The target is 50S ribosomal protein L9 from Pseudovibrio.

Target sequence: MAAKMKIEILKRTVCGGEPVAPGDVVNASEKDAKFLINMKKAETTTRRVGKAKAGEKPKEEDEPAGD

Starting nanobody, numbered sequentially along its chain: QVQLQESGGGLVQAGGSLRLSCAASERLSDDAVVGWFRQGPGKEREFAAAIRWETGRAYYADSVKGRFTISRDNDKNTVYLQMNSLKPDDTAVYYCAASQEVLVRSEFTVNGFAYWGQGTQVTVSS

The predicted pose of the binder on its target:
């Protein structure tokens, strides 16, 4: 069983054979997650897994941006 | 190319609030990130907050988390920064910045943003 990484989707794409949209938070295999992160289509997150809601602003706090 | 205009700066007492606005001259792309940076006297320009245009997903520097709220209004092509519980250390010129391309969190730096406003002064008196 491969390790999972929690990622937030930044650009519409496919992950684990399923379509994913910007704002979605998914658990992905390490392989899929690293691929999407390298392509700037996803990044790691502490947010809860879930689909983005159309027209709503997420309220979850996230890691601070770097300088 | 997009132009950014900040407004809403001014003088406020410590503990007070201000709301900054950043109007973009054209529609932002779905990939766009809009951020607020600030530069205090004798300090480097530093990241304060950012928002992903399409989703409204917000990010904050630790120094402002819980006190500042970034939001956007798609219809008005405008980003807002609500600043509450202001402290003298929040005194700075606040700059709106934008990227029309996706940025990851590590790119929320001065070098990551292509478009910049002229800045608006916020002064917090003790």
């Amino acid at each position: 069983m491969a390790a999972k990484m929690k990622i937030e989707i930044l650009k519409r794409t496919v992950c684990g054979g399923e379509p994913v949209a910007p704002g979605d938070v998914v658990n992905a295999s390490e392989k899929d997650a690293k691929f999407l992160i390298n392509m700037k289509k996803a990044e790691t997150t502490t947010r809860r897994v879930g689909k983005a809601k159309a027209g709503e602003k997420p309220k979850e706090e996230d890691e601070p941006a770097g300088d | 190319q997009v132009q950014l205009q900040e407004s809403g700066g001014g003088l406020v007492q410590a503990g007070g609030s201000l709301r900054l606005s950043c109007a973009a001259s054209e529609r932002l792309s779905d990939d766009a990130v809009v951020g607020w940076f600030r530069q205090g006297p004798g300090k480097e320009r530093e990241f304060a907050a950012a928002i992903r245009w399409e989703t409204g997903r917000a990010y904050y520097a630790d120094s402002v988390k819980g006190r500042f709220t970034i939001s956007r209004d798609n219809d008005k092509n405008t980003v807002y920064l609500q600043m509450n519980s202001l402290k003298p250390d929040d005194t700075a010129v606040y700059y709106c910045a934008a990227s029309q391309e996706v940025l990851v969190r590590s790119e929320f730096t001065v070098n990551g943003f292509a478009y910049w406003g002229q800045g608006t002064q916020v002064t917090v008196s003790s």

All structures and binding effects described here are computed predictions, and none has been measured in an experiment.

The first mutant, E107Y in the binder's CDR3, ranks far worse than the starting design, our initial baseline. E107 forms a salt bridge with target K40, and with tyrosine in its place the binder cannot be positioned with confidence. Tyrosine is bulkier and uncharged, so the loss of that charge pair is a likely cause.

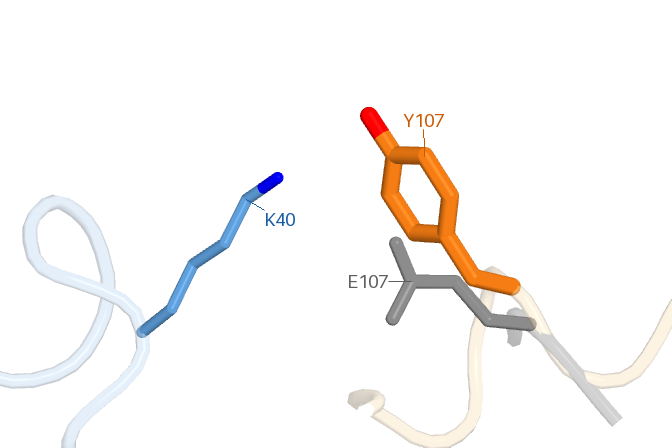
E107Y beside target K40, with the old side chain in gray, the new one in orange and the target in blue. Throughout, dashed lines are the polar contacts of just the one model drawn; a bond that most other predictions lack is treated as absent in the text.

T55S/V104T ranks better and becomes the baseline. In CDR2, serine lacks threonine's methyl group but still rests against target P22. In CDR3, threonine only grazes target L10, K40 and E43, as valine did. Elsewhere, binder R57 loses a salt bridge to target D62. These contacts do not explain the gain, and this mutant alone cannot assign it to either mutation.

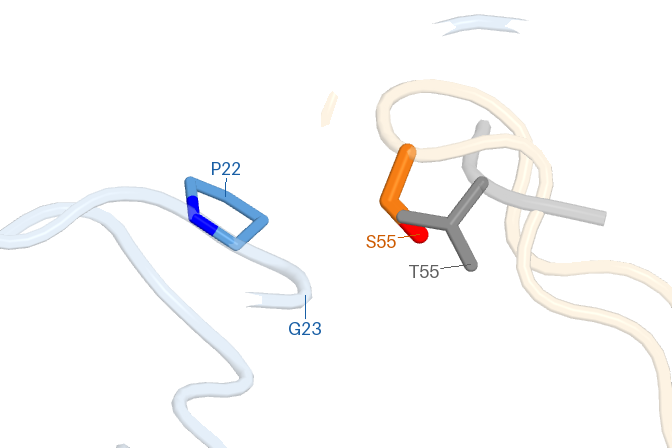
T55S with target P22 and G23.

R57Q, in CDR2, ranks about level with the baseline and is not kept. Arginine forms salt bridges with target E8 and E63, but also lies against the like-charged target R47. Glutamine packs against R47 and hydrogen-bonds to it. As the binder shifts, its R52 pairs with target E8, its T104 meets target K40 and its T69 meets target E60. The gains and losses may simply cancel.

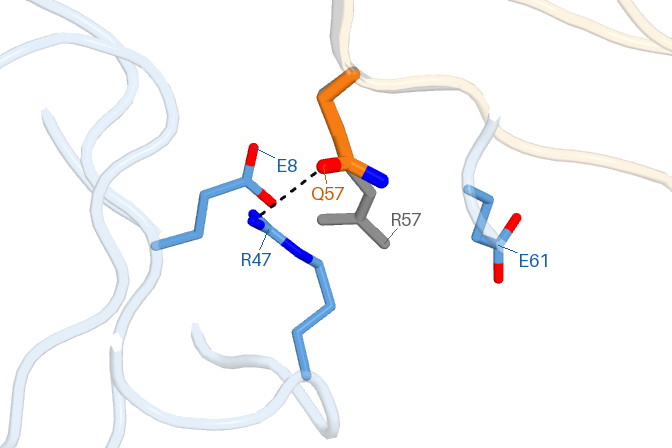
R57Q with target E8, R47 and E61, the old binder laid onto the new pose.

With L103P, in CDR3, the design ranks far worse. Leucine only brushes target L10 and K40, yet the mutant has no reliable predicted placement. Proline restricts the backbone and removes its amide hydrogen, so it probably distorts the loop that presents the neighboring residues to the target.

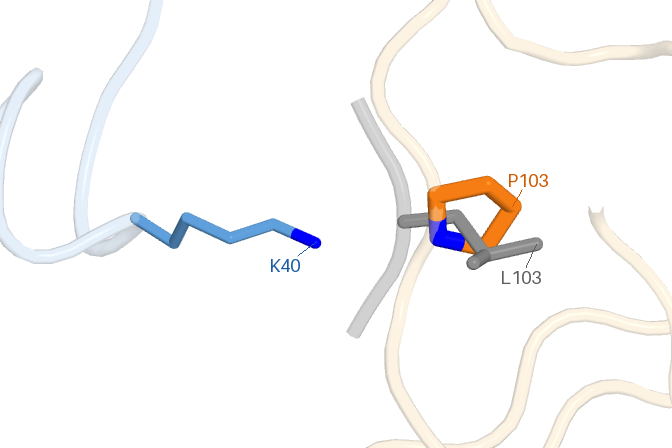
L103P near target K40, the mutant laid onto the earlier design's pose.

Next door, V102E also ranks far worse. Valine nestles against target L10, K11 and K40, and its backbone hydrogen-bonds to K40. Glutamate yields no convincing complex. An acid might look attractive beside lysines, but a lysine has a long hydrocarbon stem beneath its charged tip. Together with L10, these stems probably form a greasy patch where burying a charge is costly.

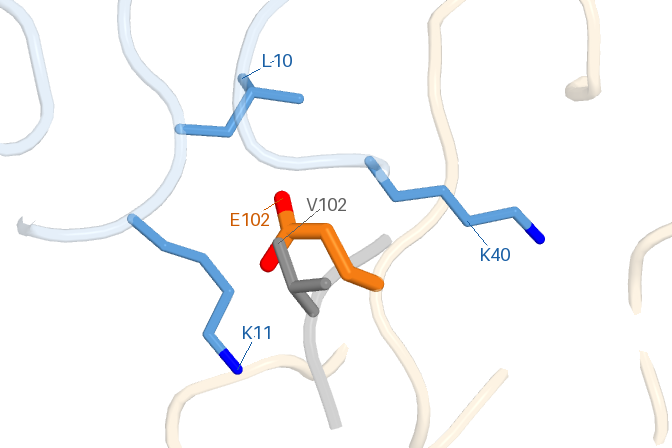
V102E among target L10, K11 and K40.

The mutant F108S ranks far worse than the baseline. This CDR3 phenylalanine lies against target A65, near the end of the target chain, and serine leaves the binder's position uncertain. The ring may matter for that contact or for supporting CDR3 itself, and a small polar side chain would do either job poorly.

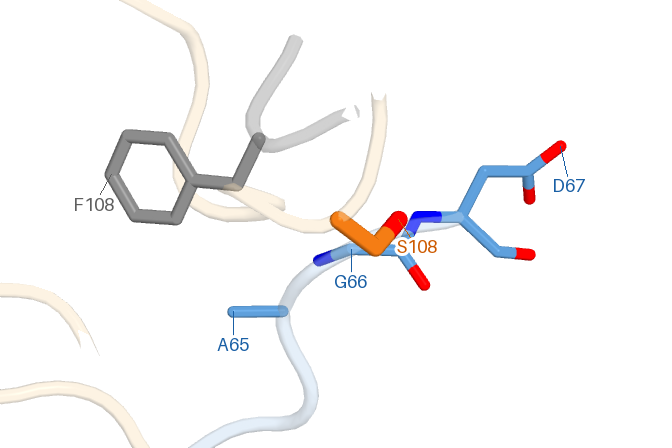
F108S with target A65, G66 and D67, the mutant laid onto the earlier design's pose.

R57V ranks better and is carried forward. Valine gives up arginine's salt bridges to target E8 and E63 but stays against target R47, now without charge repulsion. The binder shifts, its R52 gaining a salt bridge to target E8 and its T104 settling against target K40. Glutamine brought these same gains without ranking better, so they cannot be the whole explanation. A compact nonpolar side chain may be the better match for the stem of R47.

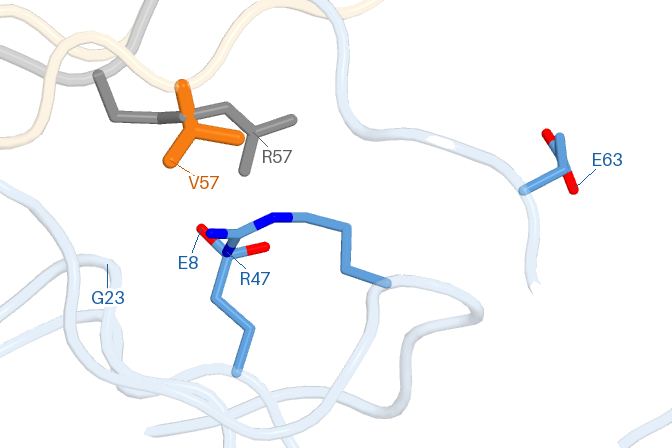
R57V with target E8, G23, R47 and E63.

The CDR2 pair R52F/S55V ranks far worse. In the baseline, R52 forms salt bridges with target E8 and E43 and lies along target L10, while S55 touches target P22. The mutant gives no dependable pose. It both removes a charge and enlarges a small side chain, and this comparison cannot separate the two effects.

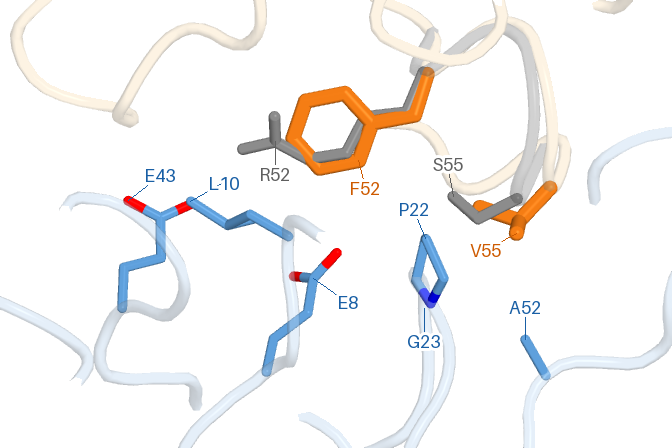
R52F/S55V with target E8, L10, P22, G23, E43 and A52, the mutant laid onto the earlier design's pose.

Y59N, also in CDR2, ranks better and joins the baseline. Tyrosine hydrogen-bonds to target E8, whereas asparagine makes no lasting contact with the target, so the contacts do not account for the improvement. One possibility is that the large ring is unhelpful near E8 now that binder R52 pairs with that acid.

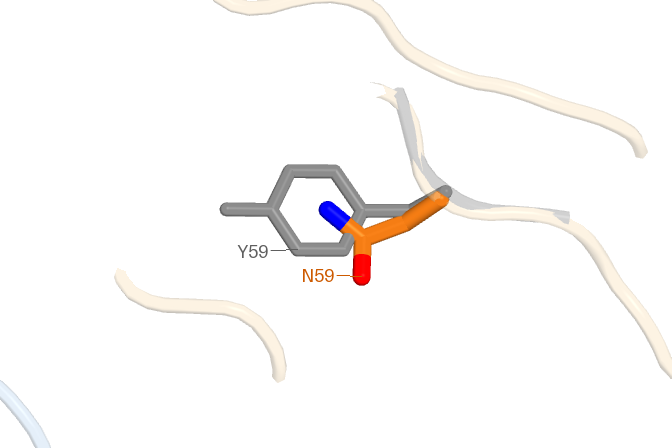
Y59N, the old binder laid onto the new pose, with no target residue close enough to be drawn.

Back in CDR3, V102Y/T104I ranks far worse. V102 sits on the patch formed by target L10, K11 and K40, and T104 also leans on K40. With both enlarged, the prediction no longer settles on a trustworthy arrangement. Crowding around K40 is plausible, though either mutation could be responsible.

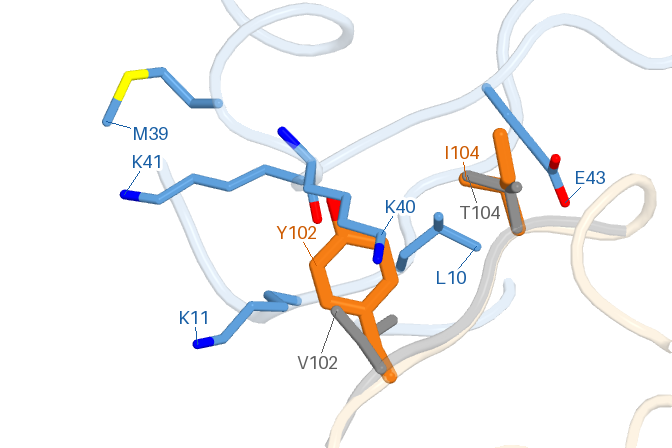
V102Y/T104I with target L10, K11, M39, K40, K41 and E43, the mutant laid onto the earlier design's pose.

S55R ranks far worse than the baseline. Serine fits against target P22, and with arginine there the binder has no clear place on the target. A long, charged side chain probably cannot be accommodated where CDR2 comes this close to the target's loop.

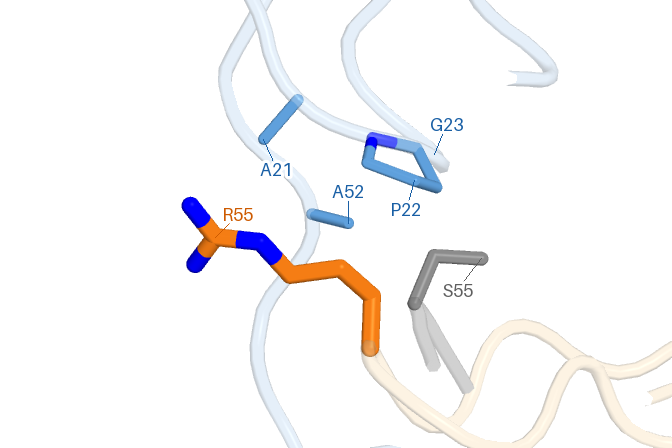
S55R with target A21, P22, G23 and A52.

The double mutant G56P/R105P ranks far worse. G56, in CDR2, has no persistent target contact. R105, in CDR3, holds target E43 through packing, a salt bridge and a backbone hydrogen bond, and also hydrogen-bonds to the backbone of target T44. No credible complex emerges with the prolines. Losing the arginine's network could be enough, but replacing a flexible glycine with proline could also deform CDR2.

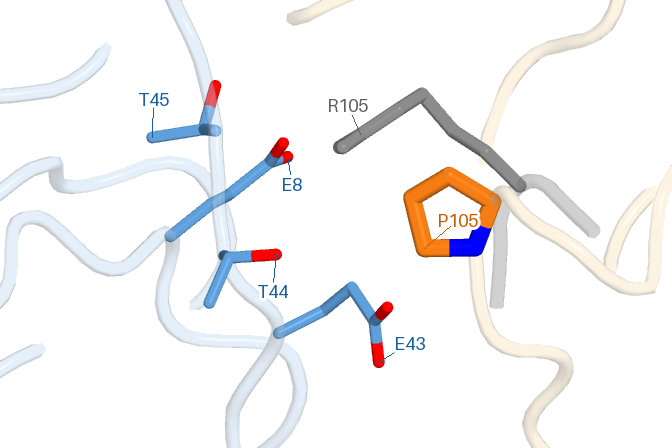
R105P with target E8, E43, T44 and T45.

T104V, which restores the starting residue, leaves the ranking essentially unchanged, and the baseline keeps threonine. Threonine rests on target K40, while the similarly shaped valine rests on target E43. This tolerance suggests that T55S supplied the earlier gain from T55S/V104T, although the binder has changed in other places since then.

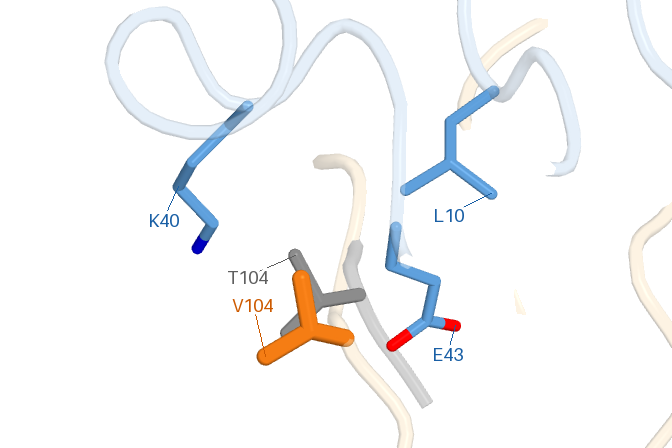
T104V with target L10, K40 and E43.

On its own, S55V ranks far worse. Valine keeps the contact with target P22 and adds target G23, but the neighboring binder residue E54 loses both its salt bridge to target R12 and its packing against P22. A branched side chain with no hydroxyl may push this part of CDR2 out of position. An added contact at the mutated site can therefore come with a greater loss next door.

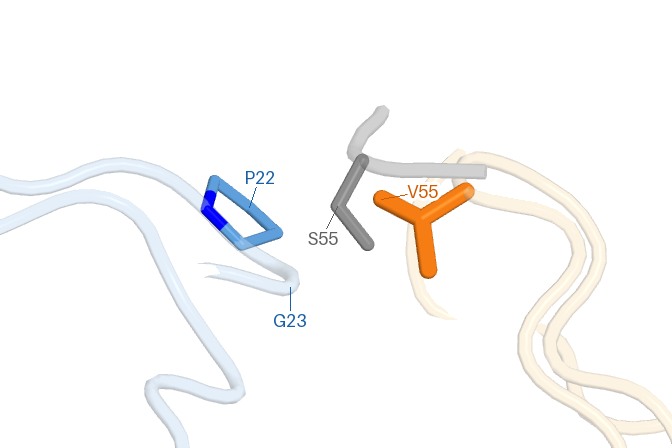
S55V with target P22 and G23.

R52F alone ranks worse. Phenylalanine preserves the packing against target L10 but cannot form arginine's salt bridges with target E8 and E43. The binder shifts, and its R105 loses packing on E43 and the hydrogen bond to target T44 while approaching the like-charged target R47. Binder T104 gains contact with E43, evidently too little to compensate. Each half of R52F/S55V is thus harmful by itself, S55V more so.

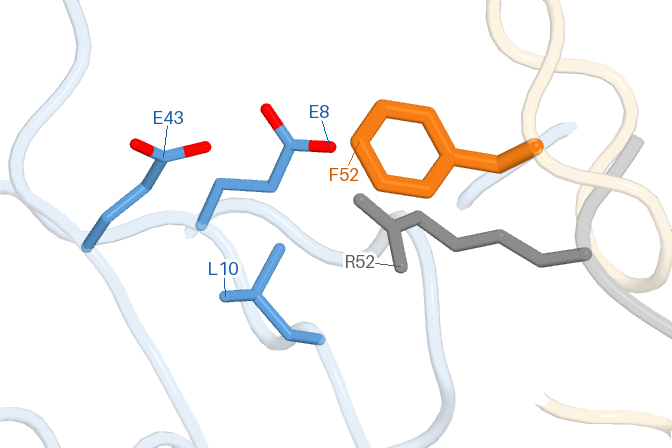
R52F with target E8, L10 and E43.

At the same position, R52D ranks far worse. A short acid replaces the arginine that paired with target E8 and E43, and the binder can no longer be placed reliably. The series suggests that charge matters here: positive arginine does best, neutral phenylalanine retains some packing, and negative aspartate is probably repelled.

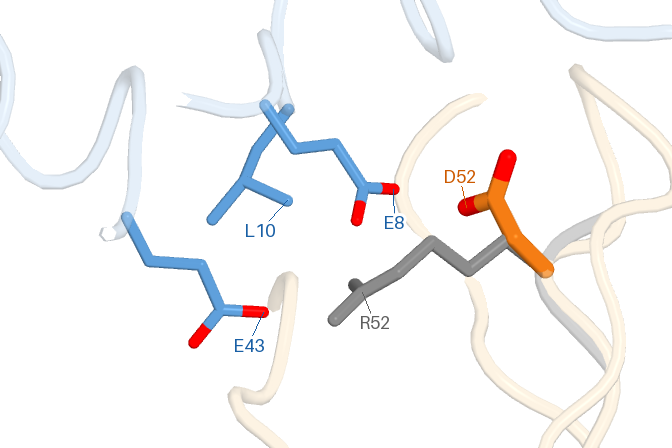
R52D with target E8, L10 and E43, the mutant laid onto the earlier design's pose.

In CDR1, D31G ranks worse. Aspartate lies against target K11 and forms a salt bridge with it, while glycine keeps no stable hold on the target. Binder V102 also loses its packing against target K40, so D31 may help to seat CDR3 as well as supplying a charge pair.

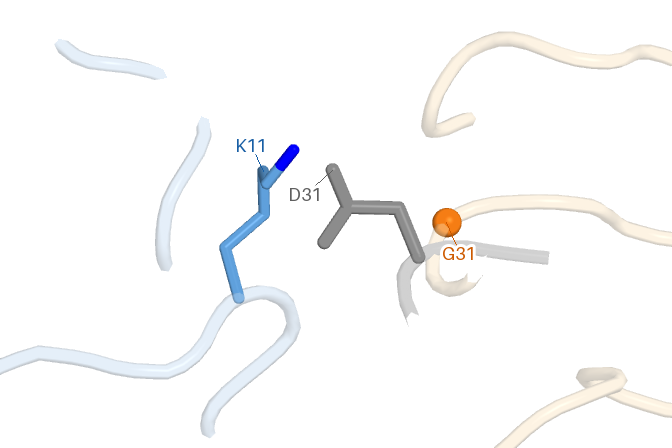
D31G with target K11.

S55G ranks worse than the baseline. Serine's packing against target P22 gives way to glancing contacts with target P22, A52, K53 and A54, and the binder shifts so that its V57 meets target E8. Glycine probably offers too little surface or too much flexibility. Taken with threonine, valine and arginine, this points to a narrow preference for a small, polar side chain.

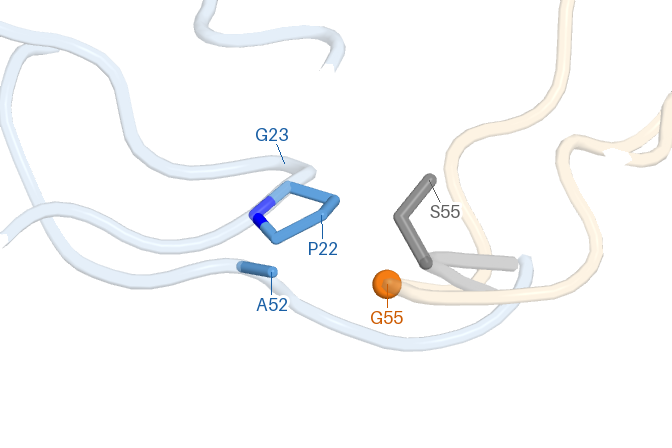
S55G with target P22, G23 and A52.

The best design overall carries T55S/R57V/Y59N/V104T. It ranks far better than the starting nanobody, and its interface is predicted with moderate confidence.

Final sequence: QVQLQESGGGLVQAGGSLRLSCAASERLSDDAVVGWFRQGPGKEREFAAAIRWESGVANYADSVKGRFTISRDNDKNTVYLQMNSLKPDDTAVYYCAASQEVLTRSEFTVNGFAYWGQGTQVTVSS

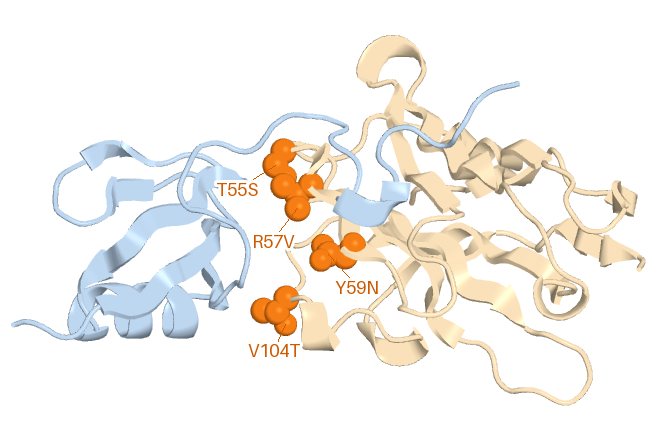
The whole final complex, with the target in pale blue, the binder in pale orange and the side chains that differ from the start as orange spheres.

Against this target, the predictions favor a compact hydrophobic contact surrounded by complementary charges. Binder V102 supplies that contact against target L10, K11 and K40. The binder's acids D31, E54 and E107 pair with target K11, R12 and K40, respectively. Binder R52 pairs with target E8 and E43, and binder R105 engages target E43 and the backbone of T44. Single mutations support the roles of D31, R52, V102 and E107, while the evidence for E54 and R105 is less direct.

Around these binder residues, the predictions favor modest side chains: serine at 55 against target P22, valine at 57 against target R47, and asparagine over tyrosine at 59. Position 104 accepts threonine or valine, and L103 and F108 are best retained despite their limited contact with the target. The changes to avoid in the binder are removing or reversing the charges at 31, 52 and 107, putting an acid at 102, enlarging 102 and 104 together, introducing proline into the contacting stretch of CDR3, and making residue 55 either bulkier or smaller than serine.